A tyrosine on a strand of the DUF600 family protein from Thalassolituus maritimus marks the site considered here, offering a binder its backbone, its ring and its hydroxyl group. Acidic residues lie along the same stretch of this target, and nearby helices add two more tyrosines and a small hydrophobic patch. The starting design is a 64-residue minibinder whose fifth strand pairs with the target strand. All structures and binding effects described here come from computation, not measurement.

Target sequence: MVNMSLTVDQIYEKIADNIVSSIDQKWEAAFIDFLYFGDAAEYKGTYIPEDGSEKTEFKVGYKNYKLLKELNLLTSTTQEPWNHARYVLSHNGEFSVTFEWDQDLTDEIEANS

Starting design: SLEDRLVLLREGANSPPRVVRISELVERGIPFSVRRVDDNAYEVTVVSPDGSARTQFILELPPQ

The predicted pose of the binder on its target:
């Protein structure tokens, strides 16, 4: 039996904790978009403040990169691959994760390799 | 070298990304910064040419 250090659920919980600790005002929803290249990734964190101000960035950071990379290793398969994850956290602690395959990104990376 | 690595360039906040080498950022004078975050990992922050967007990347390098 392979003993993995984190489960998928533990990864989701750690990302949520990181988001909560990274935002220092009240917010309604927070988002991480993660585009994975294999040995690199782009990421962006944003949230919707409760006070009605515009969608605001927060720092996602290397800690979340490592979690999202591990999530890719655990969940991306030959049959259902993904290179884009969107993690959404509501102010009430509910979250959802959407995985997508961005073929245009894949094609452009290959063309530049 | 780091200049050969691929990142995404967004020309503005609502623009679709385009894959470019870091050397293109240098050649075009596009602002970016690099911060070492681990022995074999760098965080690169790129500011769009119109100044409206900032994106961040982690780039892993092979162990030495």
């Amino acid at each position: 039996m392979v003993n993995m250090s984190l489960t998928v659920d533990q990864i989701y919980e750690k990302i949520a904790d990181n988001i909560v600790s990274s935002i220092d005002q009240k917010w309604e929803a927070a988002f991480i978009d993660f585009l994975y290249f294999g040995d690199a990734a782009e990421y962006k964190g944003t949230y919707i403040p409760e006070d009605g101000s515009e969608k605001t960035e927060f720092k996602v950071g290397y800690k979340n990169y490592k979690l999202l990379k591990e999530l890719n290793l655990l969940t991306s398969t030959t049959q259902e691959p993904w290179n884009h994850a969107r993690y959404v956290l509501s102010h009430n602690g509910e979250f959802s994760v959407t995985f997508e395959w961005d073929q245009d990104l894949t094609d452009e990376i290959e063309a530049n390799s | 070298s780091l200049e050969d690595r691929l990142v995404l360039l967004r020309e503005g906040a609502n623009s679709p990304p385009r894959v470019v080498r870091i050397s293109e950022l240098v050649e075009r004078g596009i602002p970016f910064s690099v911060r070492r975050v681990d022995d074999n990992a760098y965080e690169v922050t790129v500011v769009s040419p119109d100044g409206s967007a900032r994106t961040q990347f982690i780039l892993e390098l092979p162990p030495q």

Each step edits two binder residues in the best design so far and is compared with that design.

Step 1 introduces R21S and F57R. Predicted affinity for the target worsens greatly. Binder S21 lacks the hydrogen bond that arginine makes to the backbone of target N112. R57 still lies against target A41 and E42 and also reaches F37, but brings a charge to a partly nonpolar surface. Either edit could be responsible, and the starting design stays.

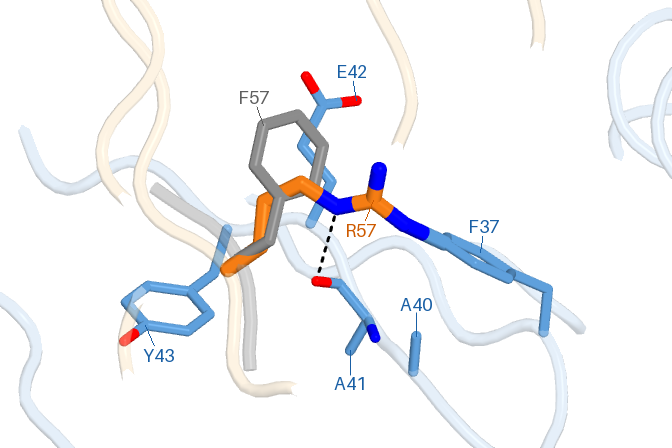
Binder edit F57R beside target F37, A41 and E42, with the old side chain in gray, the new one in orange and target residues in blue. These views use one predicted model apiece and draw its polar contacts as dashes; some don't hold up in repeat predictions, and the text doesn't count them.

In step 2, the computed change in binding for R5L and Q56R is an increase. Binder L5 gives up a hydrogen bond and a salt bridge to target D39. R56 preserves the backbone pairing and packing with target Y43 and adds a salt bridge to E57, while binder F57 gains contact with target F37. The gain cannot be assigned to one edit, and both are carried forward.

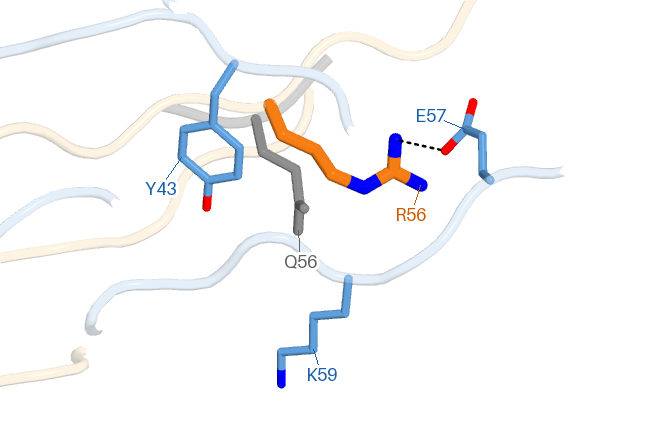
Binder edit Q56R with target Y43, E57 and K59.

The V7L and R56V variant of step 3, modelled in complex with the target, seems to bind about as well. Binder position 7 only grazes target F37 with either side chain. V56 loses the salt bridge to target E57 but holds both contacts with Y43, which suggests that the bridge is dispensable. Neither edit is kept.

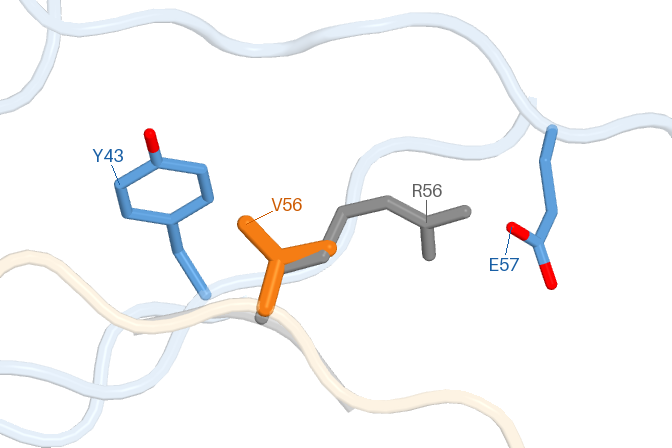
Binder edit R56V with target Y43 and E57.

Step 4 combines V7W and I58V. Predicted affinity falls sharply. The variant cannot be placed reliably on the target, so its contacts are unknown. Beforehand, binder I58 rests against target Y43, Y62 and Y65. Valine may fill that space poorly, or tryptophan may be too bulky at binder position 7. Both edits are dropped.

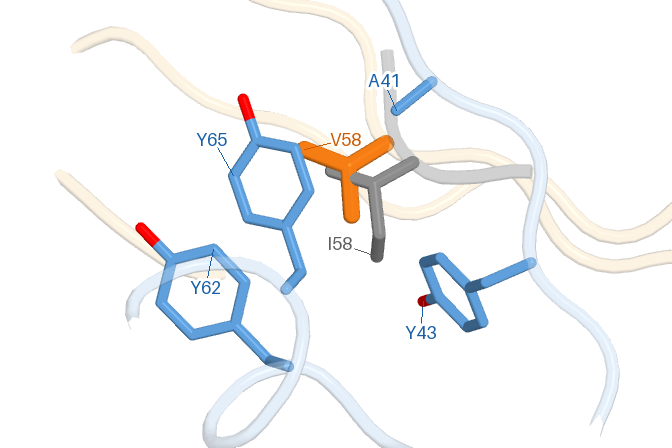
Binder edit I58V with target A41, Y43, Y62 and Y65.

For V19P and R35E, in step 5, the computed change in binding is a gain. Proline has no amide hydrogen, and binder position 19 loses its backbone hydrogen bond to target E108, along with contact with N112, while staying against E108 and I109. Binder E35 finds no lasting partner, but replaces a positive charge close to target K59. Relief of that repulsion is a plausible contributor, and both edits join the best design so far.

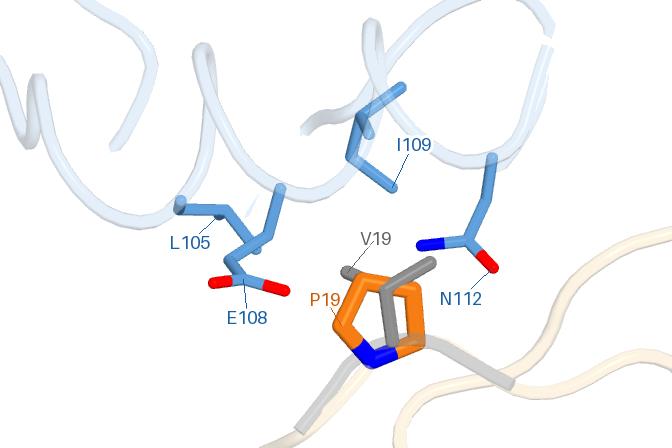
Binder edit V19P with target E108, I109 and N112.

Modelled with the target, the P19L and F57L variant of step 6 appears to be a weaker binder. Binder L19 recovers the hydrogen bond to target E108 and the contact with N112. L57, however, touches only target E42, whereas phenylalanine also covers F37 and A41. Binder L6 and R21 lose hold of target N112, and binder L8 of target L35. These losses may outweigh the recovered bond, and the edits are discarded.

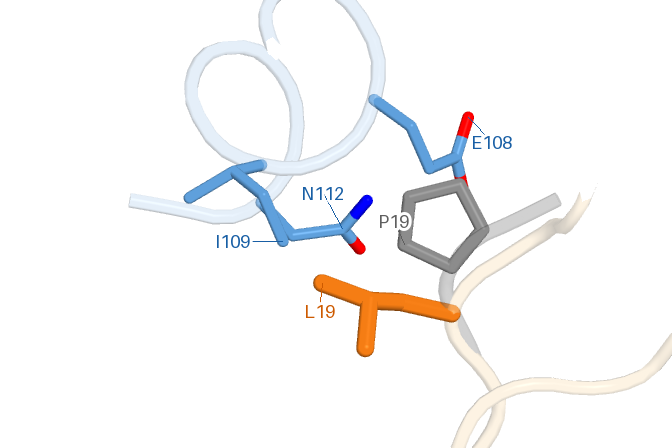
Binder edit P19L with target E108, I109 and N112.

Step 7 introduces P19G and L59E. Predicted affinity worsens greatly. Without a side chain, binder G19 merely brushes the target, while E59 settles against target A40. The binder shifts: its R18 and R21 form salt bridges to target D102 and D39, respectively, but its L8 leaves target L35 and F37. The new ion pairs apparently do not compensate for the lost packing, and neither edit is retained.

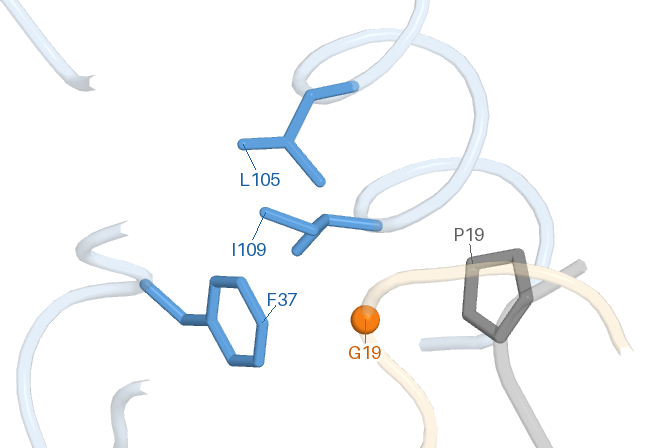
Binder edit P19G with target F37, L105 and I109, the earlier binder superimposed on the new pose.

In step 8, the computed change in binding for L6F and F57R is a large decrease. Binder F6 loses leucine's contact with target N112, and R57 trades target F37, A41 and E42 for A40 alone. Binder L8 also parts from target L105, and binder R21 from target N112. Thinner contact with both strand and helix probably explains the result. The pair is set aside.

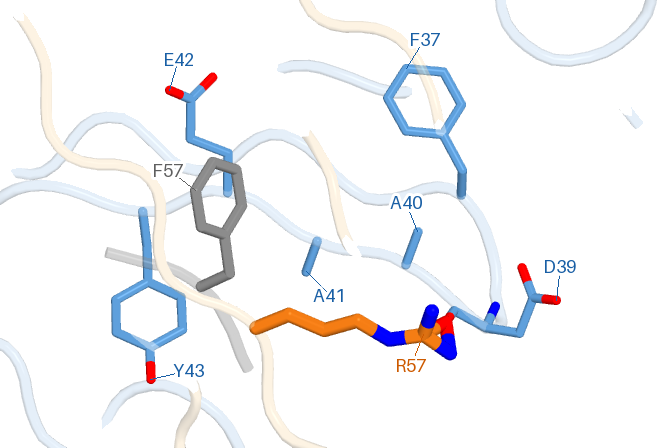
Binder edit F57R with target F37, A40, A41 and E42.

The L8M and E60V variant of step 9 is modelled as a much weaker binder. Binder L8 spans target L35, F37, E42 and L105, whereas methionine reaches only F37 and L105. Binder V60 keeps its backbone bond to target D39 and still touches Y65, but cannot form glutamate's hydrogen bond to Y65 or its salt bridge to K69. Both sets of losses may matter, and neither edit is kept.

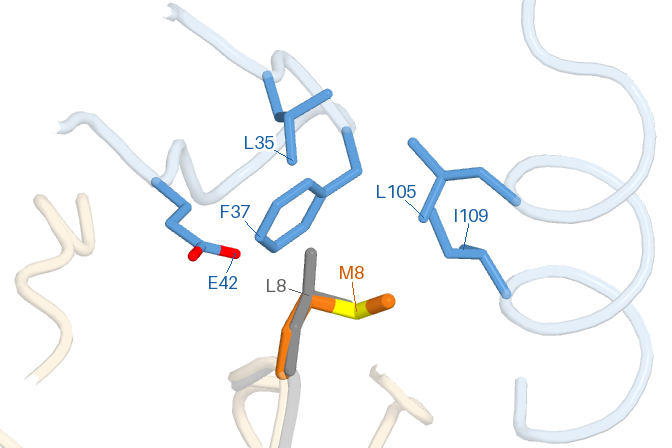
Binder edit L8M with target L35, F37, E42 and L105.

Step 10 pairs V37L with F57R. Predicted affinity drops steeply. No dependable arrangement of the complex emerges, so contacts cannot explain the loss. Binder V37 previously lies against target Y62. F57R has now fared badly with three different companions, which casts suspicion on the arginine without isolating it. The best design so far is unchanged.

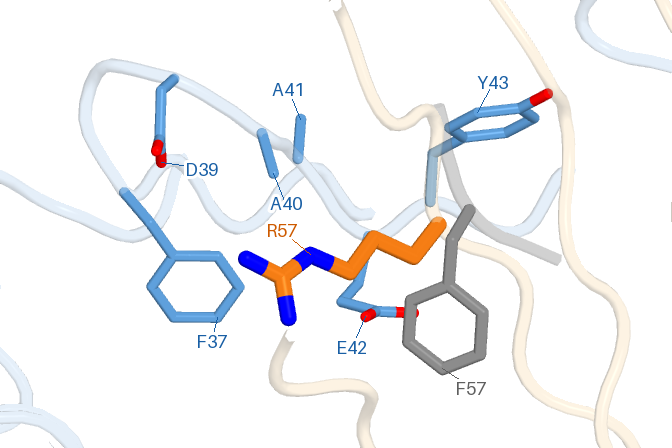
Binder edit F57R with target F37 and the stretch from D39 to Y43.

For R21A and F57I, in step 11, computed binding decreases. Binder A21 cannot hydrogen-bond to target N112 as arginine does. I57 retains target F37 and E42 but misses A41, and binder L8 and R56 lose their packing with target L105 and Y43, respectively. A branched side chain may be an imperfect substitute for the flat ring, although the lost hydrogen bond could also account for the result. Both edits are dropped.

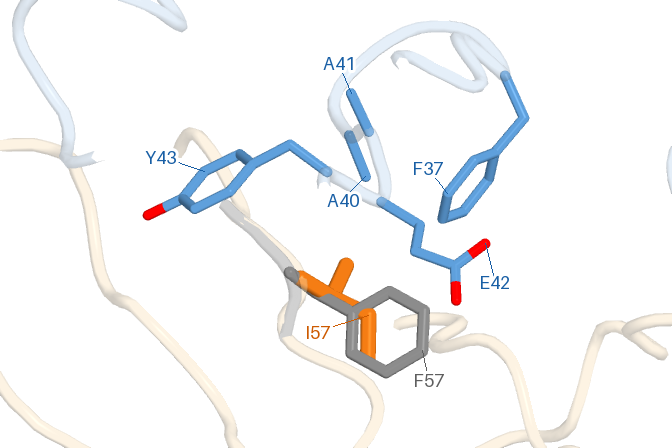
Binder edit F57I with target F37, A41 and E42.

The E43D and T55S variant of step 12, modelled in the complex, is seemingly a stronger binder. Binder D43 keeps the hydrogen bond to target Y43 and gains a salt bridge to K59, which binder E35 now also engages. S55 replaces packing against target E42 with a hydrogen bond. The smaller side chains appear to suit this polar network, and both are carried forward.

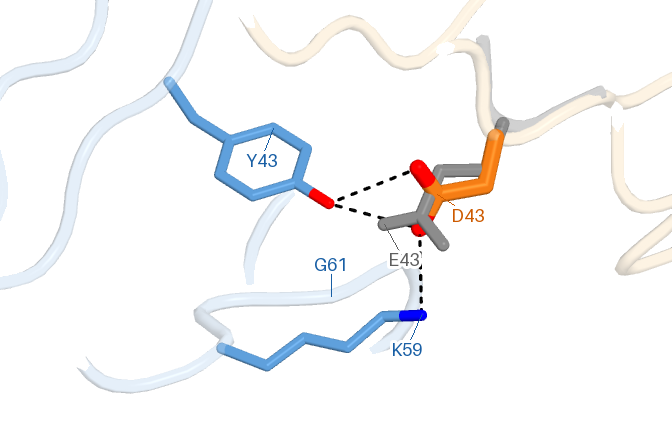
Binder edit E43D with target Y43, K59 and G61.

Step 13 introduces V37I and I58K. Predicted affinity worsens greatly. Binder I37 still touches target Y62. K58 stays among the three target tyrosines and adds hydrogen bonds to Y43 and the V60 backbone, but binder E35 and D43 lose their bridges to target K59, and binder D38 its hydrogen bond to target Y62. Enclosing a charge among these rings may cost more than the new bonds return. Neither edit is retained.

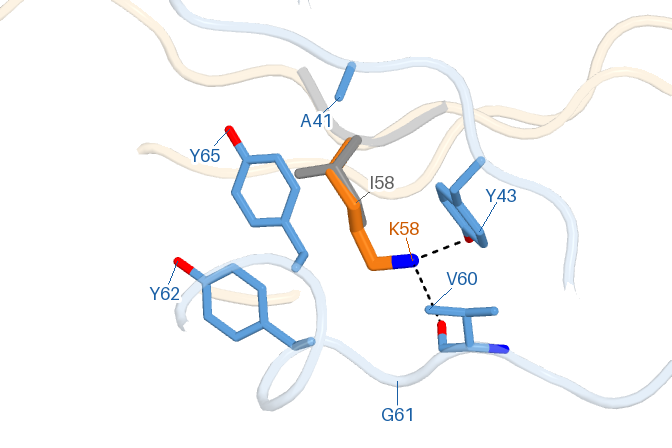
Binder edit I58K with target Y43, V60, Y62 and Y65.

In step 14, the computed change in binding for P19V and E35M is essentially none. Binder V19 regains the backbone bond to target E108, while M35 forfeits the bridge to target K59. The effects may cancel, or removing arginine from binder position 35 may matter more than placing an acid there. The edits are not adopted.

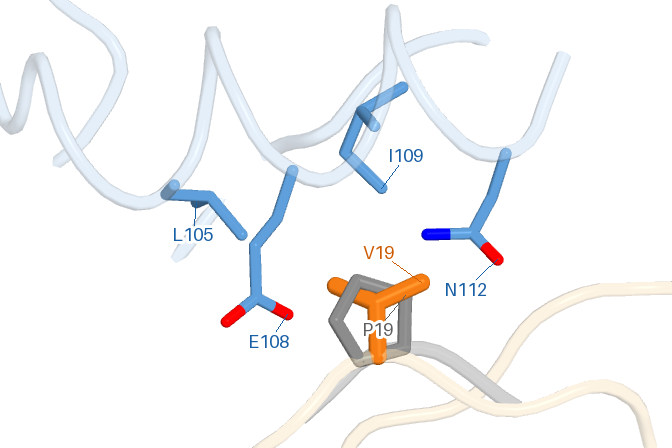
Binder edit P19V with target E108, I109 and N112.

Modelled with the target, the R10L and F57Y variant of step 15 appears to bind far more weakly. Binder L10 abandons the salt bridge to target E42. Y57 keeps target F37 and E42 but loses A41. The missing charge pair, the added hydroxyl or both could be at fault, and the variant is discarded.

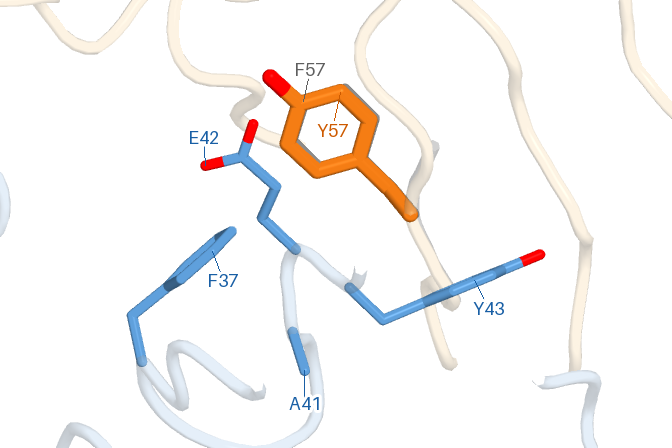
Binder edit F57Y with target F37, A41 and E42.

Step 16 combines P19V and R56E. Predicted affinity declines. Binder V19 again bonds to target E108. The charge reversal at binder position 56 moves its salt bridge from target E57 to K59, and binder E35 loses its own bridge to that lysine. Since V19 is tolerated in step 14, the extra acid, competing for target K59 near target E57, is the likelier cause. Neither edit is kept.

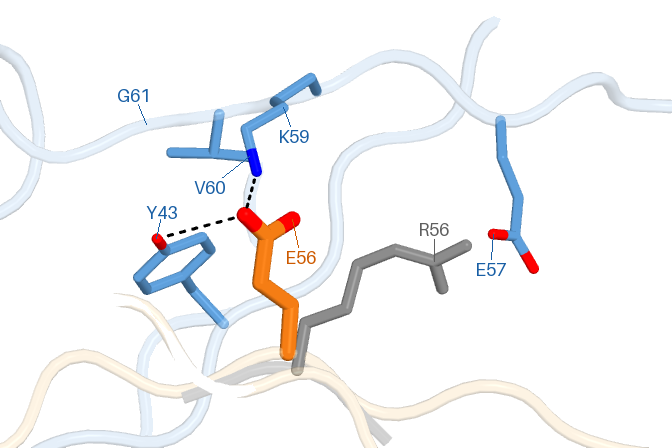
Binder edit R56E with target Y43, E57 and K59.

For R56M and I58Y, in step 17, computed binding is about unchanged. Binder M56 loses the bridge to target E57, but binder R54 takes it over. Y58 contacts all three target tyrosines, adding G61 and a hydrogen bond to the Y62 backbone, while binder E35 releases target K59. The cluster seems to have room for a larger uncharged side chain. The best design so far stands.

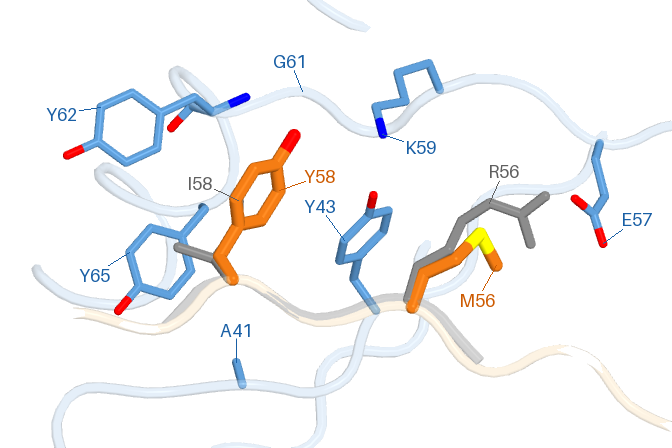
Binder edits I58Y and R56M with target Y43, E57, G61, Y62 and Y65.

The D38M and E60V variant of step 18 is modelled as a weaker binder. Binder M38 rests on target Y62 without aspartate's hydrogen bond. V60 again lacks the polar links to target Y65 and K69, and binder D43 loses its bridge to target K59. Packing alone seems insufficient along this helix, and both edits are dropped.

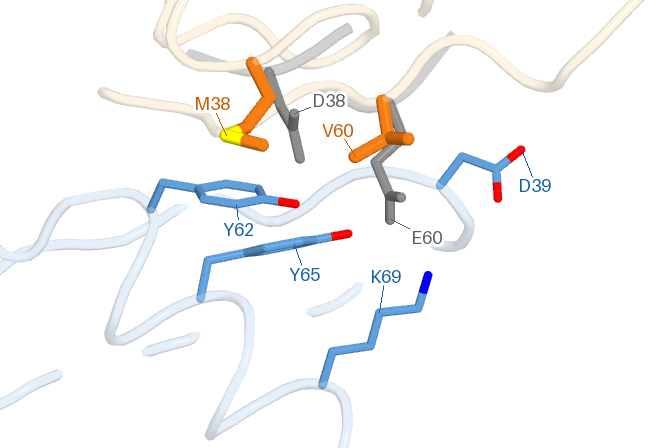
Binder edits E60V and D38M with target D39, Y62, Y65 and K69.

The best design overall is that of step 12. It carries R5L, V19P, R35E, E43D, T55S and Q56R, and is predicted to bind far better than the starting design, with a confidently modelled interface.

Final design: SLEDLLVLLREGANSPPRPVRISELVERGIPFSVERVDDNAYDVTVVSPDGSARSRFILELPPQ

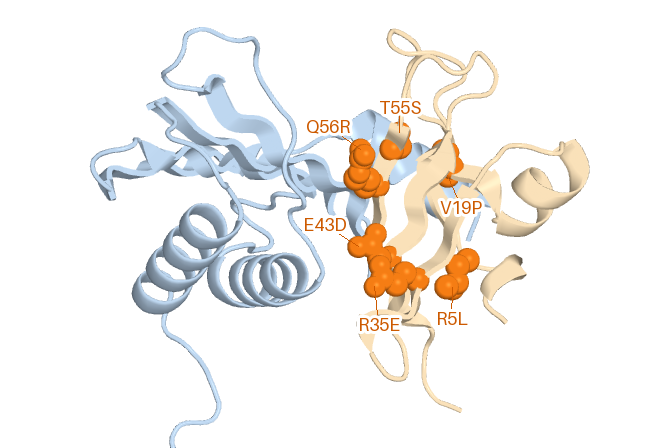
The final complex, with the target in pale blue, the binder in pale orange and the side chains that differ from the start as orange spheres.

Against this target, the predictions favor a strand whose backbone pairs with target Y43, A41 and D39 through binder positions 56, 58 and 60. They favor phenylalanine at binder 57, over target F37, A41 and E42; a sizeable uncharged residue such as isoleucine or tyrosine at 58, among the target tyrosines; and glutamate at 60, reaching target Y65 and K69. Binder position 56 appears to accept arginine, valine or methionine. Leucine suits binder 8, in the patch formed by target L35, F37 and L105, while binder L6, R21 and a proline or valine at 19 hold the target helix bearing E108 and N112.

Around this core, the preferred designs match polar groups: binder R10 and S55 with target E42, binder D38 with target Y62, and binder D43, with or without E35, near target K59. Because edits come in pairs, individual preferences remain inferences. With that caution, the predictions argue against positive charge at binder positions 35, 57 and 58, an acid at 56, glycine at 19, and nonpolar replacements at 10, 21, 38 and 60.